# Fitting an antibody to a cyclic nucleotide-binding protein

A lone arginine stands out among the many acidic side chains at this site on a cyclic nucleotide-binding domain-containing protein from Chloroflexota. The binder is an antibody Fv.

Target sequence: MSISIDLLKRVPLFANLEKDELAQIALICTEEKVSPNELVIEQNTTGTEMYIIADGSMDVFISGLNNSRSLVVLGRGQVIGEMALIDEGYRSASVRATNGEARLYRVESEDFYELCEKYNHIGYIVMRNLAVDVAFKLRHRNLAEL

Starting design: VH: EVQLQESGPSLVKPSQTLSLTCSVTGDYLTRLRRSWIRKFPGNKLEYMGYITTNGITIYHPSLKSRISITRDTSKNQYYLQLNSVTTEDTATYYCARSLLGYWGQGTSVTVSS VL: DIVLTQSPATLSVTPGDSVSLSCRASQSISSRLHWYQQKSHESPRLLIKYASESVSGIPSRFSGSGSGTDFTLSINSVETEDFGMYFCQQLKNEDFTFGGGTKLEIK

This is the structural model for those sequences.
């Protein structure tokens, strides 16, 4: 089932894209249903995908030797694993569905890369939005340390 | 147009090091992970390993002690080195991108004295 | 270690027949399985991703099903260009193992 343009408009990563550009992103989004408590991203693995949350809640958590700690719970219109669009590096946290089912849309980094080679404006806008988000998080971390 | 092309020797002696090159044209080497896969006589495929966009390498456990995957971004090439080869390493070697949607044509390597 | 067992090893069919190829995982891999076709003298081609998801440019007669440990590739009305090797691959852990393959041949 295709992701709705209305959902894509809610995703901050896609802010300032035109309707026809959002339609191109929709073509590379694939629906994935997730059972309660199912792990979709595992800390300390490499990964090539991000997800857009369409329904339900996803718990972002880290695990140490004897504990796990929830960092944030994300919902509709938010994304998980988006750093894969940059470098396909190690996942810094794990992500699982909470106590209910979740409905996600998966985006593969390879499909996104090919889309951006074809439509450079999509690539510029999305990477700029991602850079702004990363810059905000970095500044927030630095201020908290003062 | 994205193209991946393997090159290297077609014959290697036992105990030597197999060295293969994948030349990439039509995209940037570091945008997506780059893999090596081989197919043995008898049609068995083995995923050998990959190098990520930021240089992390992941290898098949059976090859870990003798495999190396490296790259040279200035030449848009990445490399396979397989040490201490035996006749069991006779195979067709492929380079490939990320989800394995783009494969090179493959290069046949025979390990024989 | 995740082992993928493909059956049958060889399947002889007449064009027009519908067939199913099996891939069984030694432990659950959810839906993290890809299917590939390899014809003689060609590189492998991705047919189905994530057990059942279509791939652009692949004829609709190819479909995949299954989850957990049991997976099936179905070819509805086999065509002469479909003969060759078929492989499954798991993507649950990072060694990305392949199955042993099924040869689809004309008979």
């Amino acid at each position: 089932m295709s992701i709705s343009i209305d959902l894509l408009k809610r995703v901050p990563l896609f802010a300032n894209l035109e309707k026809d550009e959002l339609a191109q992103i929709a073509l590379i989004c694939t629906e994935e249903k997730v059972s309660p408590n199912e792990l979709v991203i595992e800390q300390n693995t490499t990964g090539t995908e991000m997800y857009i949350i369409a329904d339900g809640s996803m718990d972002v958590f880290i695990s140490g030797l004897n504990n796990s700690r929830s960092l944030v719970v994300l919902g509709r219109g938010q994304v998980i694993g988006e750093m894969a669009l940059i470098d396909e590096g190690y996942r810094s946290a794990s992500v699982r569905a909470t106590n209910g089912e979740a409905r996600l849309y998966r985006v593969e980094s390879e499909d996104f890369y090919e889309l951006c080679e074809k439509y450079n404006h999509i690539g510029y806008i999305v990477m700029r939005n991602l850079a702004v988000d990363v810059a905000f998080k970095l500044r927030h971390r630095n201020l908290a340390e003062l | 147009e994205v193209q991946l092309q393997e090159s290297g020797p077609s014959l290697v002696k036992p105990s030597q090091t197999l060295s293969l090159t994948c030349s990439v044209t039509g995209d940037y080497l570091t945008r997506l992970r780059r893999s090596w896969i081989r197919k043995f006589p008898g049609n068995k495929l083995e995923y050998m390993g990959y190098i990520t966009t930021n240089g992390i390498t992941i290898y098949h456990p059976s090859l870990k002690s003798r495999i190396s995957i490296t790259r040279d971004t200035s030449k848009n090439q990445y490399y396979l080195q397989l040490n201490s080869v035996t006749t069991e390493d006779t195979a067709t070697y492929y380079c490939a991108r990320s989800l394995l949607g783009y494969w090179g044509q493959g290069t046949s390597v025979t390990v024989s004295s | 270690d995740i082992v993928l067992t493909q059956s049958p090893a060889t399947l002889s069919v007449t064009p027009g027949d519908s067939v199913s190829l099996s891939c069984r995982a030694s432990q659950s891999i959810s839906s993290r399985l890809h299917w590939y076709q390899q014809k003689s003298h060609e590189s492998p081609r991705l047919l189905i991703k994530y057990a059942s998801e279509s791939v652009s440019g692949i004829p609709s007669r190819f479909s995949g099903s299954g989850s957990g440990t049991d997976f099936t590739l179905s070819i509805n009305s086999v065509e002469t260009e479909d003969f060759g090797m078929y492989f499954c691959q798991q993507l649950k852990n990072e060694d990305f193992t392949f199955g042993g393959g099924t040869k689809l041949e004309i008979k």

All structures and binding effects described here come from computation rather than measurement. Antibody residues are labeled heavy or light and numbered sequentially along each chain, not by an antibody convention. Each trial is built on, and compared with, the best design so far.

## Trial 1: heavy p.Asp27Glu/p.Arg33Tyr

Heavy Asp27 rests against target Tyr113, and heavy Arg33 makes a backbone hydrogen bond to target Glu88. What happens with glutamate and tyrosine in their places?

The calculation strongly disfavors the pair, so the start is retained. No reliable pose emerges, leaving no contacts to explain the result.

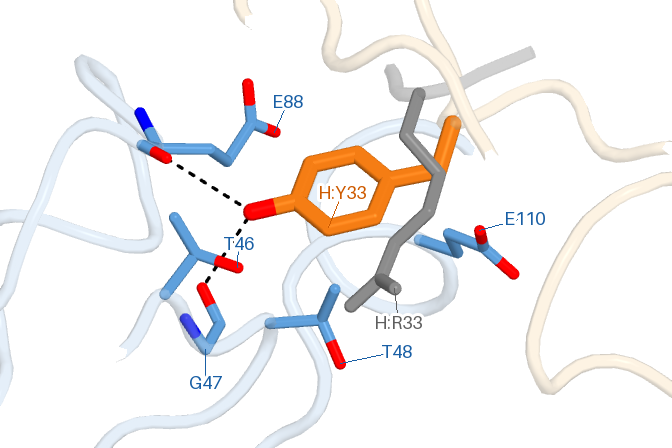
Heavy p.Arg33Tyr near target Glu88 and Glu110, with the old side chain gray, the new one orange and target residues blue. Here and below, any dashes link polar atoms that lie close in one sampled model; a bond that most other predictions lack is treated as absent in the text.

## Trial 2: heavy p.Leu32His / light p.Glu53Gln

Heavy Leu32 lies against target Glu110 and Tyr113, while light Glu53 touches target Thr30 and pairs with Arg106. How do histidine and glutamine fare?

They are favored, and both carry forward. Heavy His32 keeps the Glu110 contact, and light Gln53 gives up the salt bridge but hydrogen-bonds to Thr30. Heavy Thr52 and Asn54 gain contacts with target Glu88, which may outweigh the bond heavy Arg33 loses there.

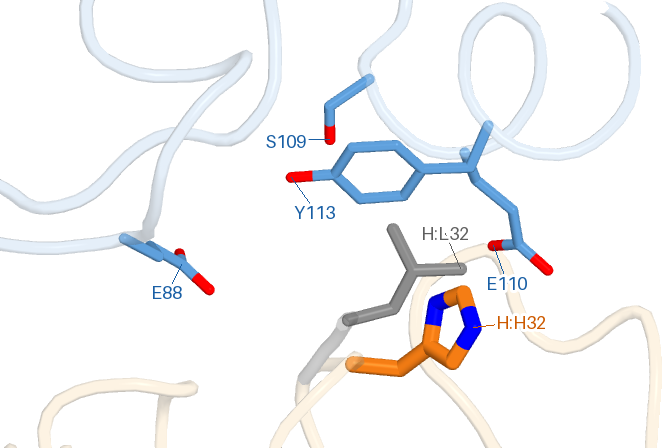
Heavy p.Leu32His beside target Glu110 and Tyr113.

## Trial 3: heavy p.Arg31Met / light p.Ser30Asn

Heavy Arg31 forms a salt bridge with target Glu117, and light Ser30 hydrogen-bonds to target Glu38. What do methionine and asparagine change?

The prediction hardly moves, and neither is kept. Heavy Met31 grazes target Tyr113, while light Asn30 meets target Glu32 and bonds to the Lys33 backbone, perhaps offsetting the losses.

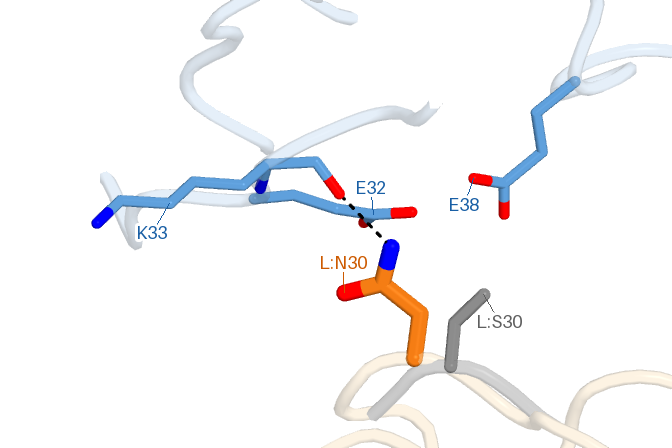
Light p.Ser30Asn with target Glu32, Lys33 and Glu38.

## Trial 4: heavy p.Ile56Leu/p.Ser98Arg / light p.Ser31Asn

Heavy Ile56 nestles against target Thr46, Gly89 and Tyr90, heavy Ser98 hydrogen-bonds to target Glu110, and light Ser31 skims target Glu32 and Arg106. What follows from swapping all three?

The set is heavily disfavored and dropped. Heavy Leu56 loses Thr46, heavy Arg98 finds no lasting partner, and light Asn31 remains marginal. Lost packing and hydrogen bonding probably contribute; an acidic neighborhood does not guarantee arginine a salt bridge.

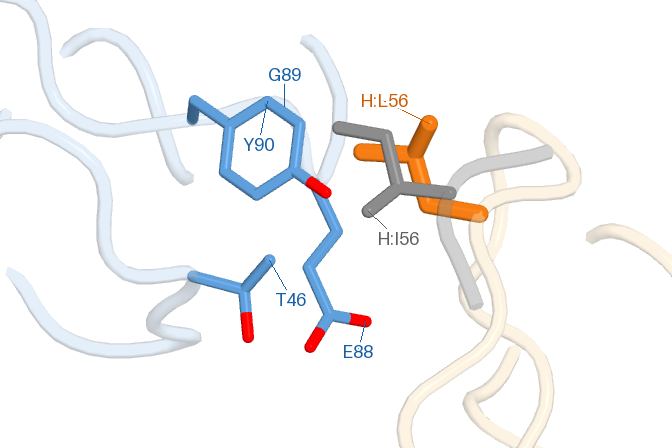
Heavy p.Ile56Leu beside target Thr46, Gly89 and Tyr90.

## Trial 5: heavy p.Thr52Tyr/p.Ile58Leu / light p.Ser30Arg

Heavy Thr52 contacts target Thr46 and bonds to the Glu88 backbone, heavy Ile58 brushes Thr46, and light Ser30 bonds to target Glu38. How do tyrosine, leucine and arginine compare?

The calculation disfavors them by a wide margin, and none stays. Heavy Tyr52 reaches target Tyr113, heavy Leu58 presses on Thr46, and light Arg30 pairs with target Glu32. Yet heavy positions 50, 52 and 53 lose their hydrogen bonds to Thr46 or the Glu88 backbone, suggesting that the new contacts displace a better fit.

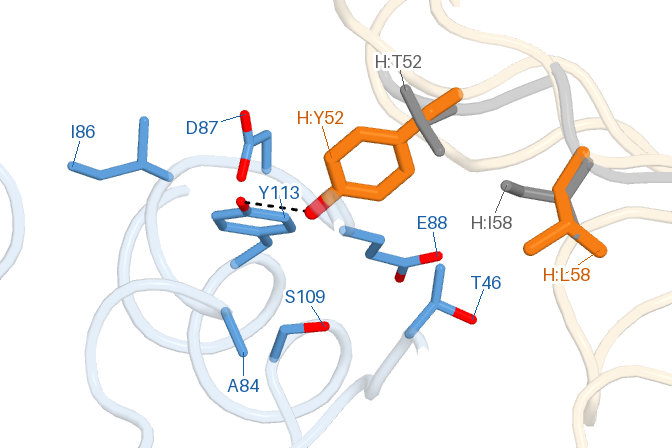
Heavy p.Thr52Tyr/p.Ile58Leu near target Thr46, Glu88 and Tyr113, with the old binder superimposed on the new pose.

## Trial 6: heavy p.Tyr102Leu / light p.Ser31Arg

Heavy Tyr102 only grazes target Glu110 and Glu114, as light Ser31 does target Glu32 and Arg106. What comes of leucine and arginine here?

This pair is disfavored and discarded. Light Arg31 bonds to the target Glu31 backbone, but heavy Leu102 has no stable contact, and heavy Arg97 loses its salt bridges to Glu110 and Glu114. That loss, or added positive charge near Arg106, may be responsible.

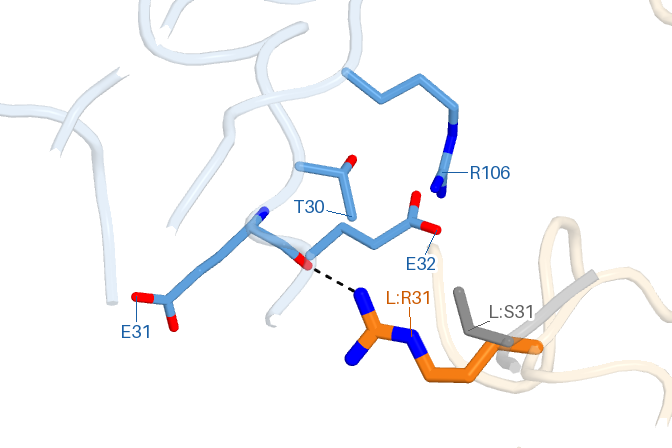
Light p.Ser31Arg with target Glu31, Glu32 and Arg106.

## Trial 7: heavy p.Tyr50Thr/p.Asn54Arg / light p.Gln53Ser

Heavy Tyr50, heavy Asn54 and light Gln53 hydrogen-bond to target Thr46, Asp87 and Thr30, respectively. Where do threonine, arginine and serine leave the design?

It is strongly disfavored, so the trial 2 design stands. Heavy Arg54 gains a salt bridge to Asp87, but heavy Thr50 and light Ser53 seem too short to preserve the old bonds. Heavy Thr52 also loses contacts with target Thr46 and Glu88.

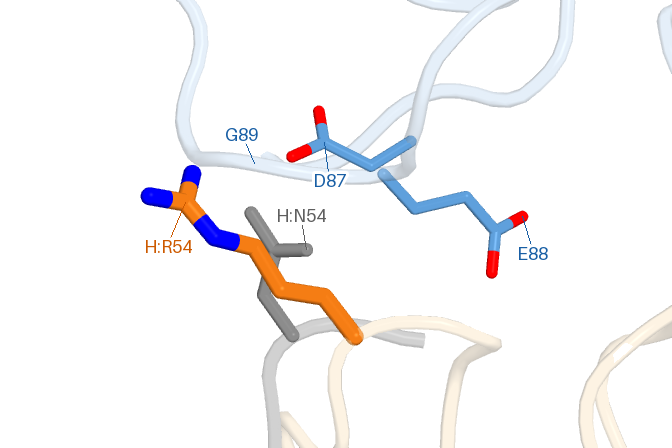
Heavy p.Asn54Arg beside target Asp87, Glu88 and Gly89.

## Trial 8: heavy p.Tyr50Trp/p.Ile56Trp/p.Ile58Ala

Target Thr46 has a hydrogen bond with heavy Tyr50, packing from heavy Ile56 and a faint touch from heavy Ile58. What do two tryptophans and an alanine do?

They are sharply disfavored and left behind. Heavy Trp50 still bonds to Thr46 and heavy Ala58 still brushes it, but heavy Trp56 holds only target Gly89 and Tyr90. Heavy Thr52 and Asn54 lose contacts too, possibly because the bulky rings shift their loop.

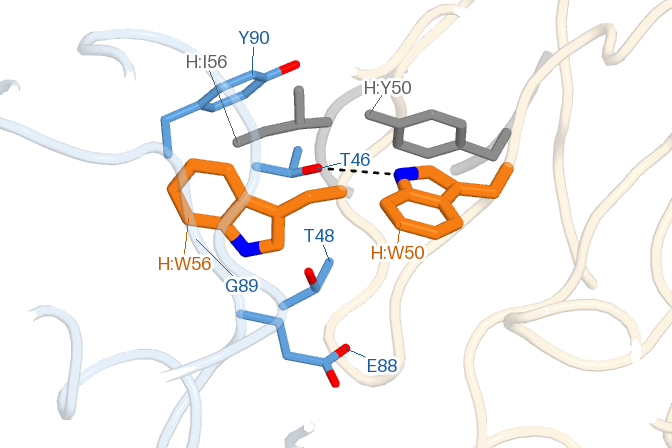
Heavy p.Tyr50Trp/p.Ile56Trp with target Thr46, Thr48 and Tyr90.

## Trial 9: heavy p.Ser98Gln / light p.Ser30Asn

Heavy Ser98 hydrogen-bonds to target Glu110, and light Ser30 to target Glu38. What if both take amide side chains?

The calculation favors the result, which becomes the best design so far. Heavy Gln98 lies against target Thr48 and Glu110 and bonds to Ser109, while light Asn30 preserves the Glu38 bond. Glutamine's reach is a plausible reason, though neither swap is tested alone.

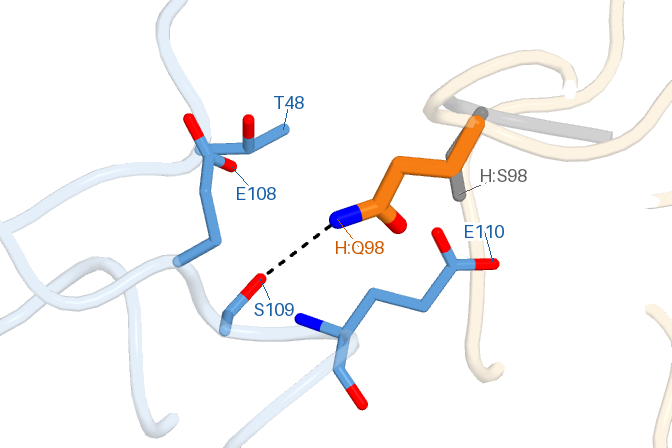
Heavy p.Ser98Gln among target Thr48, Ser109 and Glu110.

## Trial 10: heavy p.Arg31Phe/p.His32Leu

Heavy Arg31 now just skims target Tyr113, while heavy His32 contacts both Tyr113 and target Glu110. How do two hydrophobic replacements perform?

They are neither favored nor disfavored, and are not adopted. Heavy Phe31 settles against Tyr113, and heavy Leu32 reproduces histidine's contacts. Extra packing on this ring apparently adds little.

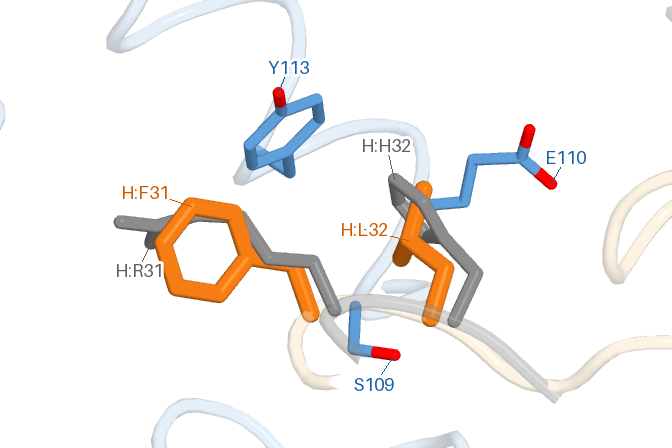
Heavy p.Arg31Phe/p.His32Leu beside target Glu110 and Tyr113.

## Trial 11: heavy p.Gln98Leu/p.Gly101Lys

Heavy Gln98 touches target Thr48 and Glu110 and bonds to Ser109; heavy Gly101 has no consistent partner. What is the effect of leucine and lysine?

The calculation disfavors them, leaving the trial 9 design in place. Heavy Leu98 keeps the packing, but its side chain cannot hydrogen-bond. Heavy Lys101 pairs with target Glu114, while heavy Leu99 and Tyr102 lose bonds to Glu110 and Glu114, respectively. The salt bridge seems insufficient compensation.

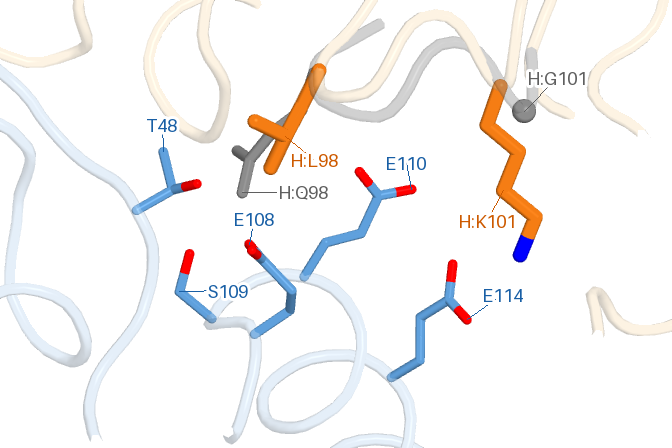
Heavy p.Gln98Leu/p.Gly101Lys with target Ser109, Glu110 and Glu114.

## Trial 12: heavy p.Gln98Leu/p.Leu99Ser

Beside heavy Gln98 and its bond to target Ser109, heavy Leu99 covers target Glu108 and Glu110, bonding to the latter through its backbone. What happens with leucine at 98 and serine at 99?

This combination is disfavored and set aside. Heavy Ser99 bonds to Glu110 but leaves Glu108, and heavy Leu98 disengages. Both trials that remove this glutamine lose ground, hinting that its amide matters.

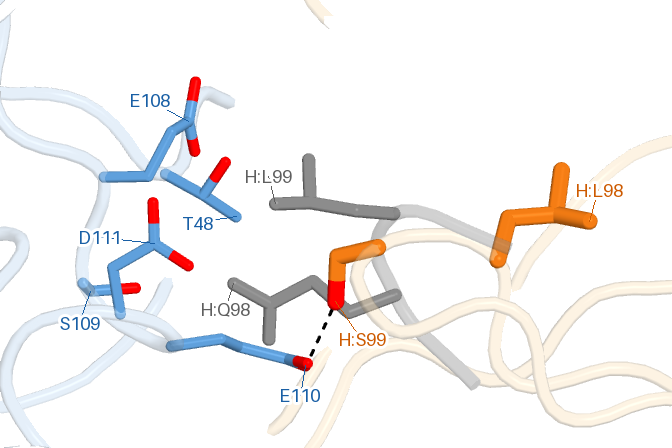
Heavy p.Gln98Leu/p.Leu99Ser near target Glu108, Ser109 and Glu110.

## Trial 13: heavy p.His32Leu / light p.Ser31Asp/p.Leu91Ser

Heavy His32 rests on target Glu110 and Tyr113, light Ser31 brushes target Glu32 and Arg106, and light Leu91 lacks a persistent target contact. What do leucine, aspartate and serine bring?

The trio is favored by the calculation and carried forward. Light Asp31 forms a salt bridge with Arg106, heavy Leu32 keeps the same partners, and light Ser91 stays unengaged. Heavy Asp27 and Gln98 gain bonds to target Tyr113 and Glu108, respectively, although light Asn30 and heavy Tyr102 lose theirs. Charge pairing probably helps, but its share is not isolated.

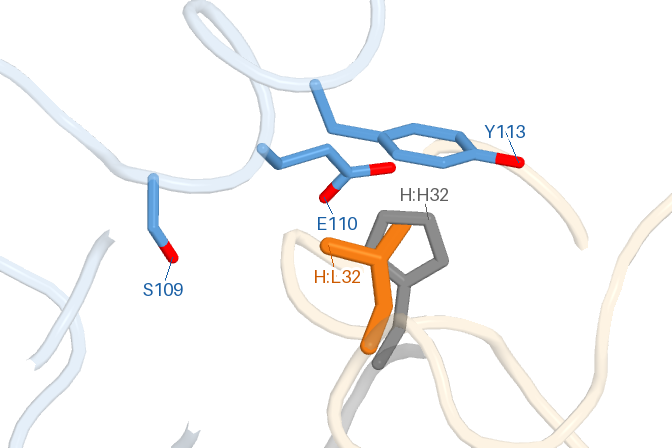
Heavy p.His32Leu with target Ser109, Glu110 and Tyr113.

## Trial 14: light p.Arg32Lys/p.Glu94Ser

Light Arg32 pairs with target Glu32 and Glu49, bonds to Tyr51 and sits near the like-charged Arg106. Light Glu94 grazes target Thr45 and Thr46. How do lysine and serine compare?

The calculation shows no clear preference, so neither is retained. Light Lys32 keeps the Glu32 bridge and remains near Arg106, while light Ser94 has no lasting contact. New contacts from light Asn30 to target Glu32, Lys33 and Glu38 may balance the losses.

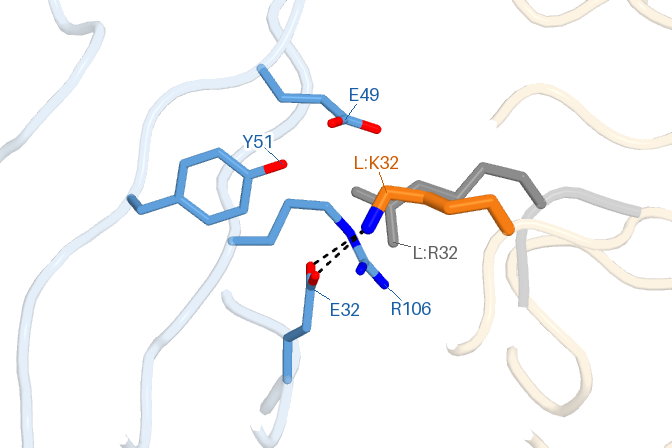
Light p.Arg32Lys among target Glu32, Glu49, Tyr51 and Arg106.

## The resulting design

The overall best comes from trial 13 and is strongly favored over the start by the calculation. It carries heavy p.Ser98Gln and light p.Ser30Asn/p.Ser31Asp/p.Glu53Gln/p.Leu91Ser, with heavy position 32 back at leucine.

Final sequence: VH: EVQLQESGPSLVKPSQTLSLTCSVTGDYLTRLRRSWIRKFPGNKLEYMGYITTNGITIYHPSLKSRISITRDTSKNQYYLQLNSVTTEDTATYYCARQLLGYWGQGTSVTVSS VL: DIVLTQSPATLSVTPGDSVSLSCRASQSINDRLHWYQQKSHESPRLLIKYASQSVSGIPSRFSGSGSGTDFTLSINSVETEDFGMYFCQQSKNEDFTFGGGTKLEIK

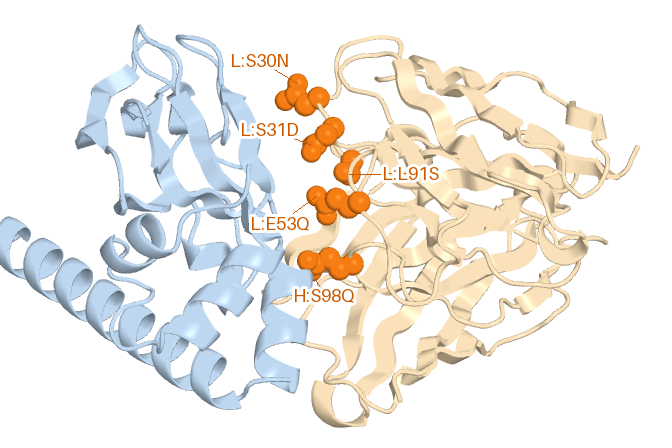
The whole final complex, with the target pale blue, the binder pale orange and side chains that differ from the start as orange spheres.

## What this target wants from a binder

The predictions favor charges matched to specific partners. Heavy Arg33 meets target Glu88, heavy Arg97 meets Glu110 and Glu114, light Lys49 meets Asp111, and arginine or lysine at light 32 meets Glu32. Opposite target Arg106, the favored design places an acid, light Asp31.

They also favor polar reach supported by packing: glutamine at heavy 98 beside leucine at heavy 99, tyrosine at position 50 of each chain, and glutamine at light 53. Modestly sized heavy Thr52, Thr53, Asn54 and Ile56 fit the target loops around Thr46 and Glu88, whereas heavy 31 and 32 appear more tolerant.

Because the swaps come in groups, the cautions remain inferences. The predictions argue against extra bulk between heavy 50 and 56, leucine or arginine at heavy 98, positive charge at light 31, and salt bridges gained at the expense of an existing hydrogen-bond network.